Student: What is the target?

Tutor: A lipocalin-like protein from Streptosporangiales, possibly a single domain of it. The site combines strands and loops, with exposed hydrophobic side chains among charged ones.

Student: The binder is a helical minibinder of 92 residues.

Target sequence: MTGVTGSWVHSFEEDTETTAVYRAAGHPFPVSRRLRRELEFRPDGTFVERGPGPDDWPRETRGRWASPEPGRVDVTFPDRPEAPTRITVVSVEPGVLTIAK

Starting design: SKQIEEDIKMVRDLMRLARKEKDKDLHIDLYVIERGYVLQGKTAEEAQERFFRELGGIDEPEKKVKKLKKKFGSKDAERFLRILEKVKKKLQ

This is the structural model for those sequences.
């Protein structure tokens, strides 16, 4: 069972050229003024994202998510319902979500 | 905890004032402090202490929050500054 449900915070210190690493809430992140992207996948299909907006202010955006097959998460937003964003999941382990860049 | 919820409200109210004043740098500092409360369950004192111990630069945010206190009569700014005085003593 591959479960991406929960709240995940970008641990950009652990990124590679091809992967982005996220840690569960509660992880002891180093303090940084570089804003960390946050991804929340709710069991009811709600997706919440926090992070730097286009104007570099922190922004929260809400949408919907579904996982049509293992390793794939599709996210849609109300303002662009015909243009889903794909998140390719490399791995999910206790407290660690790794996605493809 | 009730204290953590009150600390979150205090910082979020200050973030709102910083945004109203279009002070992005202060807003980001407060946002990072606020995420320490929300994500790690820290009190305002613990979150401020960690933020300034690791990043330094306490004088500029302090000056800006003093301006918010003066301009808006903000009790949240006043409480934030009282906590910051305790933090400054710990960082000496």
């Amino acid at each position: 069972m591959t479960g991406v449900t929960g709240s995940w915070v970008h641990s950009f210190e652990e990124d590679t050229e091809t992967t982005a690493v996220y840690r569960a809430a509660g992880h002891p992140f180093p303090v940084s003024r570089r804003l960390r992207r946050e991804l929340e996948f709710r069991p009811d299909g709600t997706f919440v994202e926090r992070g730097p907006g286009p104007d570099d202010w922190p922004r929260e955006t809400r949408g919907r998510w579904a996982s049509p097959e293992p390793g794939r998460v599709d996210v849609t937003f109300p303002d662009r319902p015909e243009a889903p964003t794909r998140i390719t999941v490399v791995s999910v382990e206790p407290g660690v979500l790794t996605i493809a860049k | 905890s009730k204290q953590i919820e009150e600390d979150i409200k205090m910082v979020r109210d200050l973030m709102r004032l910083a945004r109203k004043e279009k002070d992005k740098d202060l807003h980001i500092d407060l946002y990072v402090i606020e995420r320490g409360y929300v994500l790690q369950g820290k009190t305002a004192e613990e979150a401020q202490e960690r933020f300034f111990r690791e990043l330094g630069g306490i004088d500029e945010p302090e000056k800006k929050v003093k301006k918010l206190k003066k301009k808006f009569g903000s009790k949240d700014a006043e409480r934030f500054l009282r906590i910051l005085e305790k933090v400054k003593k710990k960082l000496q």

Tutor: All the structures and binding effects here come from prediction, not laboratory measurement. Each step edits the running best and is compared with it.

Student: Do V32L, R35L and L39A, all in helix 2, favour or disfavour binding?

Tutor: They strongly disfavour predicted binding, leaving no reliable pose. In the starting design, Arg35 forms a salt bridge with target Glu38, Leu39 rests on target Val9, and Val32 hardly reaches the target. Losing the charge pair or shrinking Leu39 could matter, but neither is isolated. The start remains the running best.

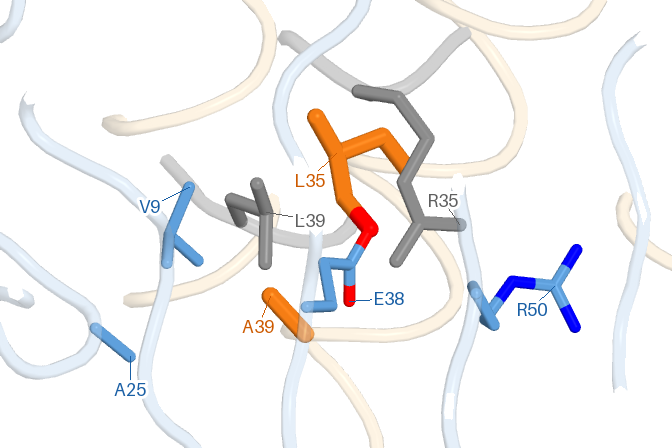
L39A and R35L near target Val9, Glu38 and Arg50, with old side chains gray, new ones orange and target residues blue. Each close-up shows one of several predicted models, with close polar atoms joined by dashes; the text counts only contacts that most of the models share.

Student: Is the variant with D23R and K24N going to bind worse?

Tutor: Yes, far worse by prediction, so both are dropped. Loop residue Asp23 grazes target Trp57, and Lys24 in helix 2 lies against it. Asparagine lacks lysine's long carbon chain for covering that ring, but without a dependable pose this explanation is tentative.

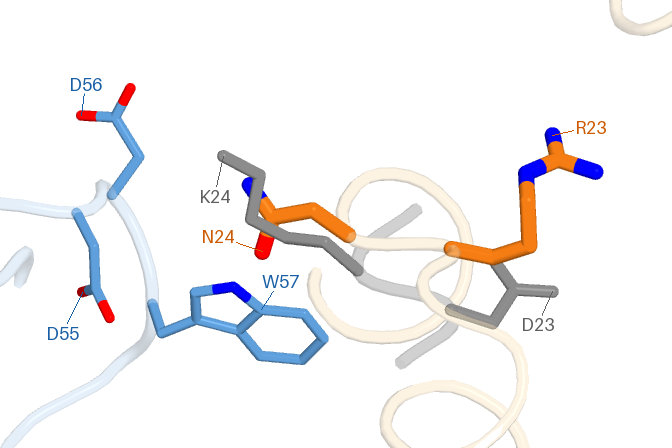
K24N and D23R near target Asp55, Asp56 and Trp57.

Student: Does Q40K, in helix 2, reduce affinity?

Tutor: Yes, it sharply reduces predicted affinity and is not kept. Gln40 hydrogen-bonds to the backbone of target His27, whereas lysine only brushes that loop. Binder Leu39 also loses its backbone hydrogen bond to target Gly26. In this design, lysine seems to loosen the hold on the loop.

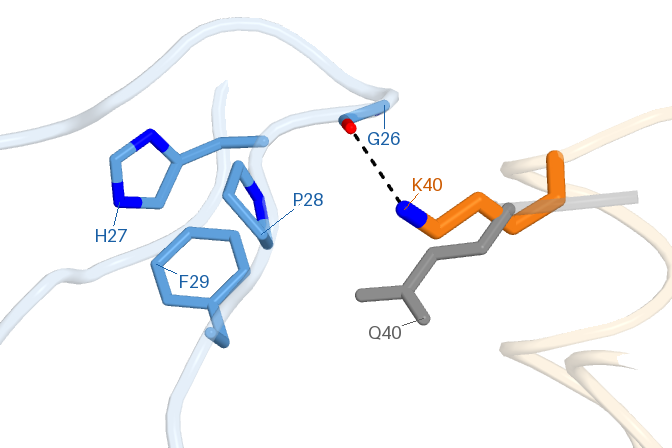
Q40K beside target Gly26, His27, Pro28 and Phe29.

Student: After A18Y, R19K and L55M, how well does the binder bind?

Tutor: Much less well, the prediction says, so the start stands. In helix 1, Tyr18 loses alanine's faint touch on target Trp57, while Lys19 still lies against it. In helix 3, Met55 keeps leucine's contacts with target Val31 and Arg33 and adds a backbone hydrogen bond to Arg33. These contacts don't explain the drop.

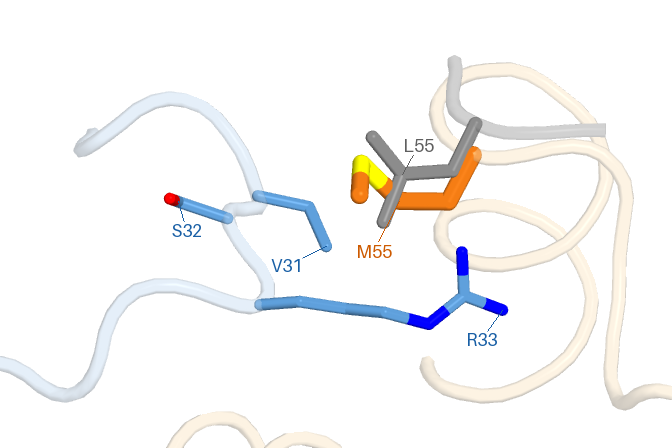
L55M beside target Val31, Ser32 and Arg33.

Student: Comment on whether R19L and K22I favour binding.

Tutor: They are predicted to disfavour it heavily and are discarded. Arg19 lies on target Trp57, which loop residue Lys22 skims. Both edits swap a flexible, positive side chain for a branched hydrocarbon, perhaps a poorer partner for the ring, and no trustworthy pose remains.

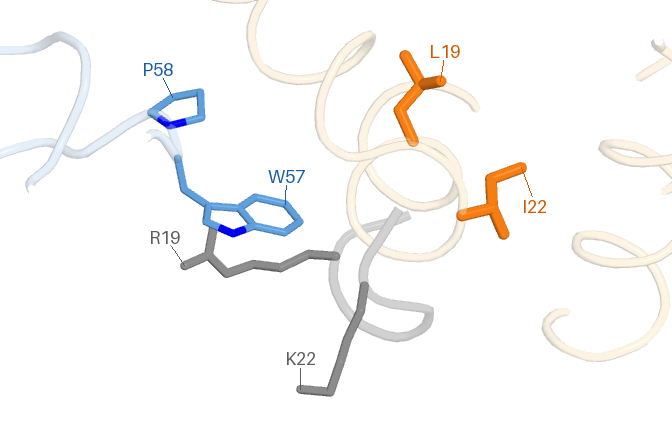
R19L and K22I, laid onto the earlier design's pose, near target Trp57 and Pro58.

Student: Will the variant with E62L and E85K bind worse?

Tutor: No, it is predicted to bind better and becomes the running best. Neither position, in helices 4 and 5, contacts the target steadily before or after. Elsewhere, binder Leu55 gains contact with target Ser32, and binder Gly56 makes a backbone hydrogen bond to target Arg33, though Leu39 loses its bond to target Gly26. The benefit looks indirect, perhaps through the binder's fold or overall charge.

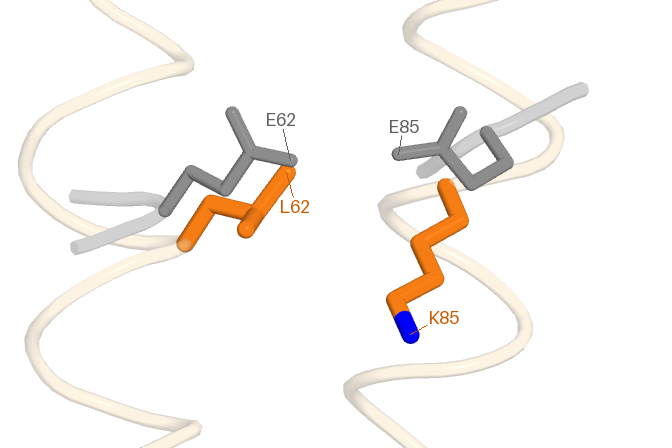
E62L and E85K, with no target residue close enough to draw.

Student: Do R19Y, L39M and G56D reduce affinity?

Tutor: Yes, predicted affinity falls, and none is kept. Tyr19 still lies on target Trp57, but Met39 largely loses leucine's contact with target Val9. Asp56 gives up glycine's backbone bond to target Arg33, despite offering an opposite charge. That loop may need glycine's flexibility, although the edits aren't separated.

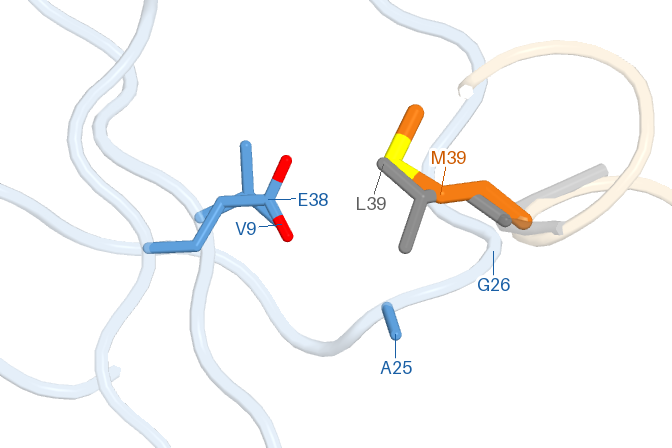
L39M near target Val9, Ala25, Gly26 and Glu38.

Student: How well does it bind after D29F?

Tutor: Less well, by prediction, so Asp29 stays. From helix 2, it forms a salt bridge with target Arg33, while phenylalanine finds no steady contact. Binder Ile28 gains contact with target Leu35, but that apparently cannot replace the charge pair.

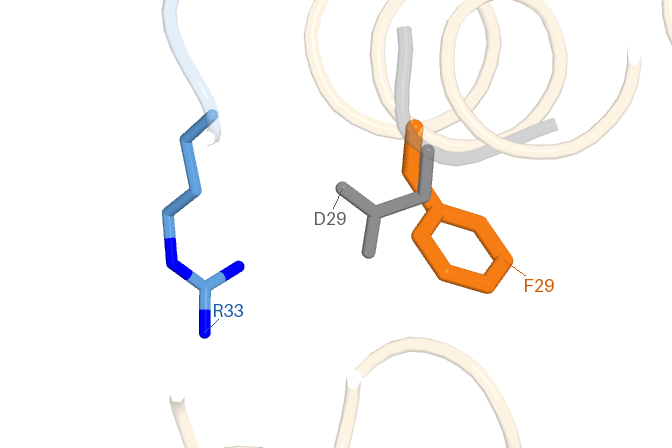
D29F near target Arg33.

Student: Do K22R, Y31W and L55Q favour or disfavour binding?

Tutor: Neither, in the prediction, and the running best stays. Arg22 skims target Trp57 as lysine does. In helix 2, Trp31 keeps tyrosine's contacts with target Leu35 and Pro58 and also reaches target Arg50. Gln55 trades packing against target Arg33 for hydrogen bonds to the backbone of that loop. These changes may be individually tolerated, or may cancel.

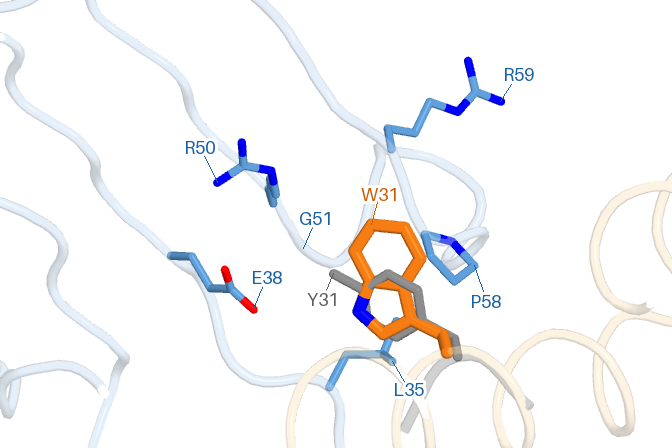
Y31W among target Leu35, Glu38, Arg50, Gly51 and Pro58.

Student: Is the F51W variant going to bind worse?

Tutor: Yes, far worse in the prediction, so Phe51 stays. It sits in helix 3 against target Val31 and Arg33, whereas tryptophan only grazes Val31. Binder Leu55 loses target Ser32, and Gly56 loses its bond to Arg33. The larger ring probably fits badly and disturbs its neighbours.

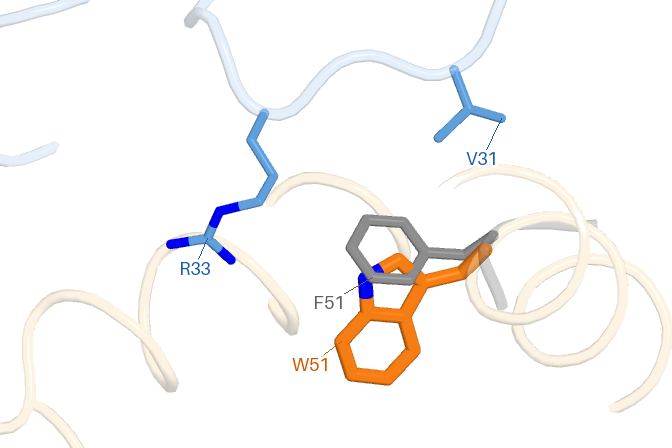
F51W beside target Val31 and Arg33.

Student: Do H27W, Y31L and V32K, in helix 2, lower affinity?

Tutor: Yes, predicted affinity drops steeply, and they are set aside. Trp27 keeps histidine's contacts with target Trp57 and Pro58, but Leu31 loses tyrosine's hold on Pro58 and scarcely meets target Leu35. Lys32 gains hydrogen bonds to the target backbone, yet brings a positive charge near target Arg36. Lost aromatic packing and repulsion are both plausible causes.

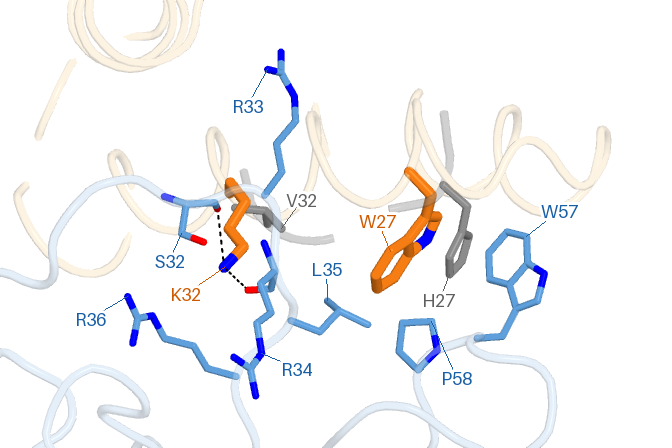
V32K and H27W near target Ser32, Arg33, Arg36, Trp57 and Pro58.

Student: After H27A, how well does it bind?

Tutor: Better, according to the prediction, making this the running best. Alanine keeps histidine's contact with target Trp57 but not Pro58. Binder Arg19 and Tyr31 gain hydrogen bonds to the backbones of target Pro58 and Gly51 respectively, and binder Tyr37 meets target Val31. Binder Gln40 and Arg50 lose their bonds to the target backbone. The smaller side chain may let helix 2 settle more favourably.

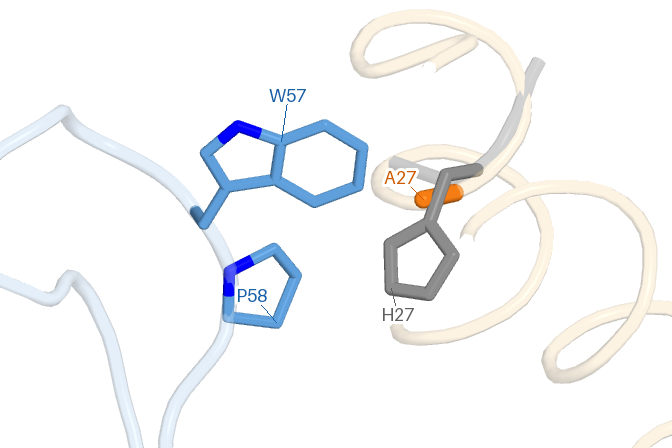
H27A beside target Trp57 and Pro58.

Student: Comment on whether A18L, Y37F and R50L favour binding.

Tutor: Predicted binding hardly changes, so they aren't carried forward. Leu18, like alanine, just brushes target Trp57. Phe37 in helix 2 keeps tyrosine's contact with target Val31, while Leu50 in helix 3 mostly loses arginine's. Neither the hydroxyl nor that arginine appears essential here.

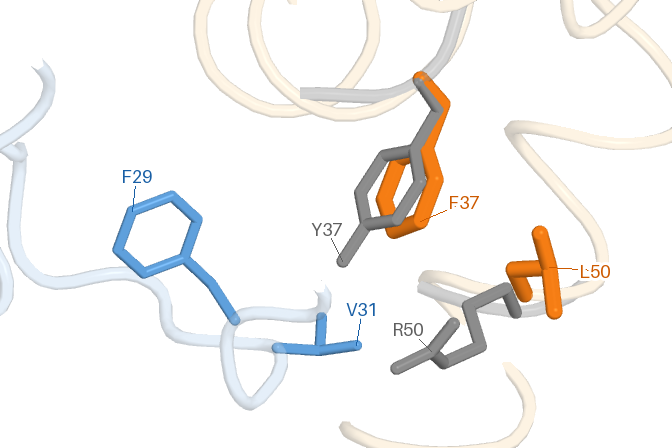
Y37F and R50L near target Phe29 and Val31.

Student: Will the D76Y variant bind worse?

Tutor: No, about equally by prediction, and the running best is unchanged. This helix 5 position has no steady target contact with either side chain, which fits the neutral result.

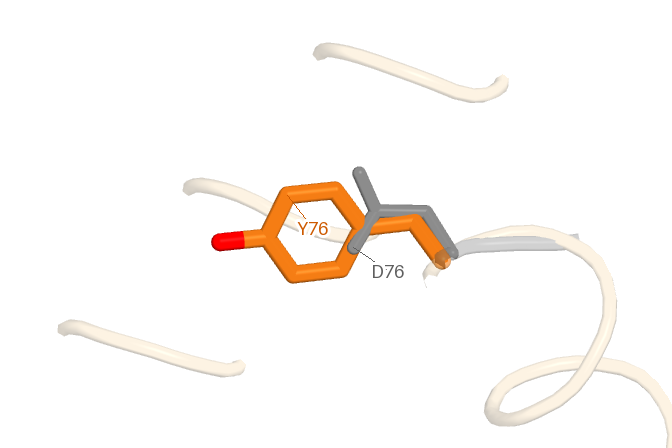
D76Y, with no target residue close enough to draw.

Student: Does I28A reduce affinity?

Tutor: Yes, it reduces predicted affinity, so Ile28 stays. In the running best, this helix 2 residue nestles against target Leu35 and Pro58, which alanine can hardly reach. Binder Tyr37 also loses target Val31, though binder Arg50 regains its bond to target Phe29. Hydrophobic bulk seems useful at position 28.

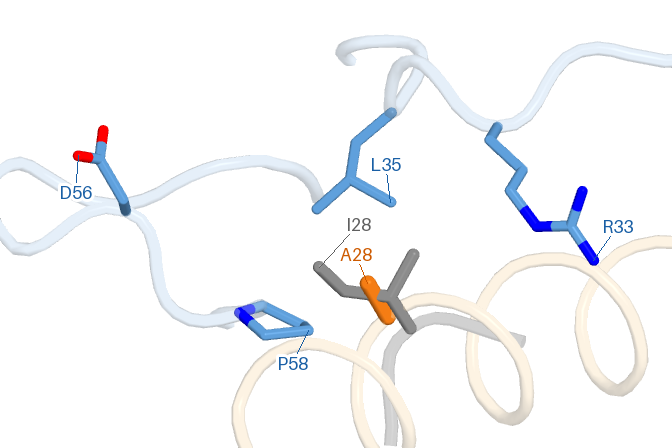
I28A near target Arg33, Leu35, Asp56 and Pro58.

Student: How well does it bind with K24F, I28A and Y31E?

Tutor: Far less well by prediction, with no credible pose, so they are dropped. Lys24 can no longer hydrogen-bond to the backbone of target Asp55 once it becomes phenylalanine. The other edits strip hydrophobic cover from target Leu35 and Pro58 and put a charge there. I28A already hurts alone, and its companions probably add to the damage.

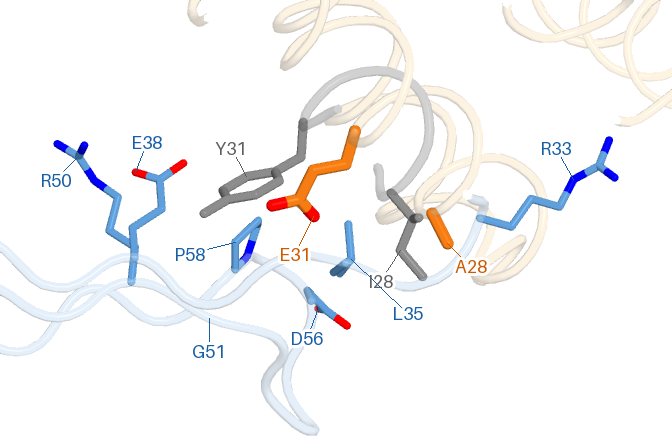
Y31E and I28A near target Leu35, Arg50, Gly51 and Pro58.

Student: Do Q40K and Q48A favour or disfavour binding?

Tutor: They are predicted to do neither, and aren't kept. Gln40 by now only skims target Ala25 and Gly26, while lysine hydrogen-bonds to the Ala25 backbone. Position 48, in helix 3, has no steady contact either way. Q40K may cost less than before because glutamine has already lost its bond.

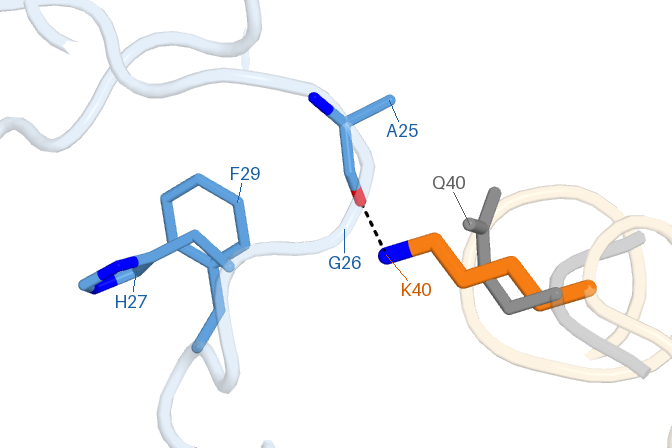
Q40K near target Ala25, Gly26, His27 and Phe29.

Student: Is the variant with Y37M, Q40K and D76Y going to bind worse?

Tutor: No, it is predicted to bind better, and all three are kept. Met37 gives up tyrosine's contact with target Val31, and Tyr76 stays off the interface. Lys40 now hydrogen-bonds to the backbones of target Gly26 and His27. Binder Leu39 meets target Ala25, and binder Arg50 bonds to the target Phe29 backbone. Methionine may let lysine approach this loop better, but no edit can take sole credit.

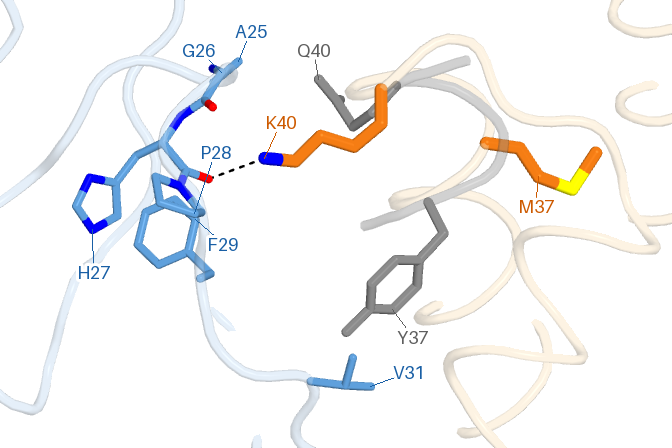
Q40K and Y37M near target Gly26, His27, Phe29 and Val31.

Student: Which design is best overall?

Tutor: That last one, carrying H27A, Y37M, Q40K, E62L, D76Y and E85K. Its modelled interface is confident, and it is predicted to bind far better than the start.

Final design: SKQIEEDIKMVRDLMRLARKEKDKDLAIDLYVIERGMVLKGKTAEEAQERFFRELGGIDEPLKKVKKLKKKFGSKYAERFLRILKKVKKKLQ

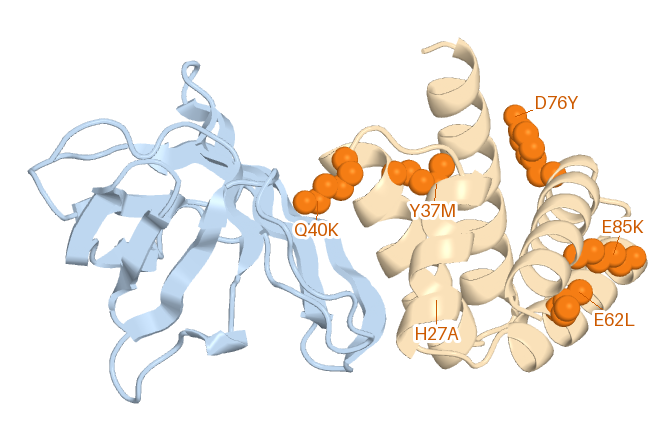
The whole final complex, with the target pale blue, the binder pale orange and side chains that differ from the start as orange spheres.

Student: What does this target want from a binder?

Tutor: The predictions favour an interface carried by helices 2 and 3. Single edits give the clearest support: acidic Asp29 opposite target Arg33, Phe51 against target Val31 and Arg33, hydrophobic Ile28 at target Pro58, and small Ala27 beside target Trp57.

Grouped edits more tentatively favour long, positive Arg19 and Lys24 around target Trp57, an aromatic residue at 31 over target Leu35 and Pro58, Arg35 paired with target Glu38, leucine at 39 and glycine at 56. Lys40 can bond to the target's backbone, but its value depends on the surrounding design.

The predictions argue against enlarging Phe51 to tryptophan, trimming Ile28 or removing Asp29's charge. They also suggest caution with charged side chains at 31 and 32, where the target presents a hydrophobic patch and nearby arginines.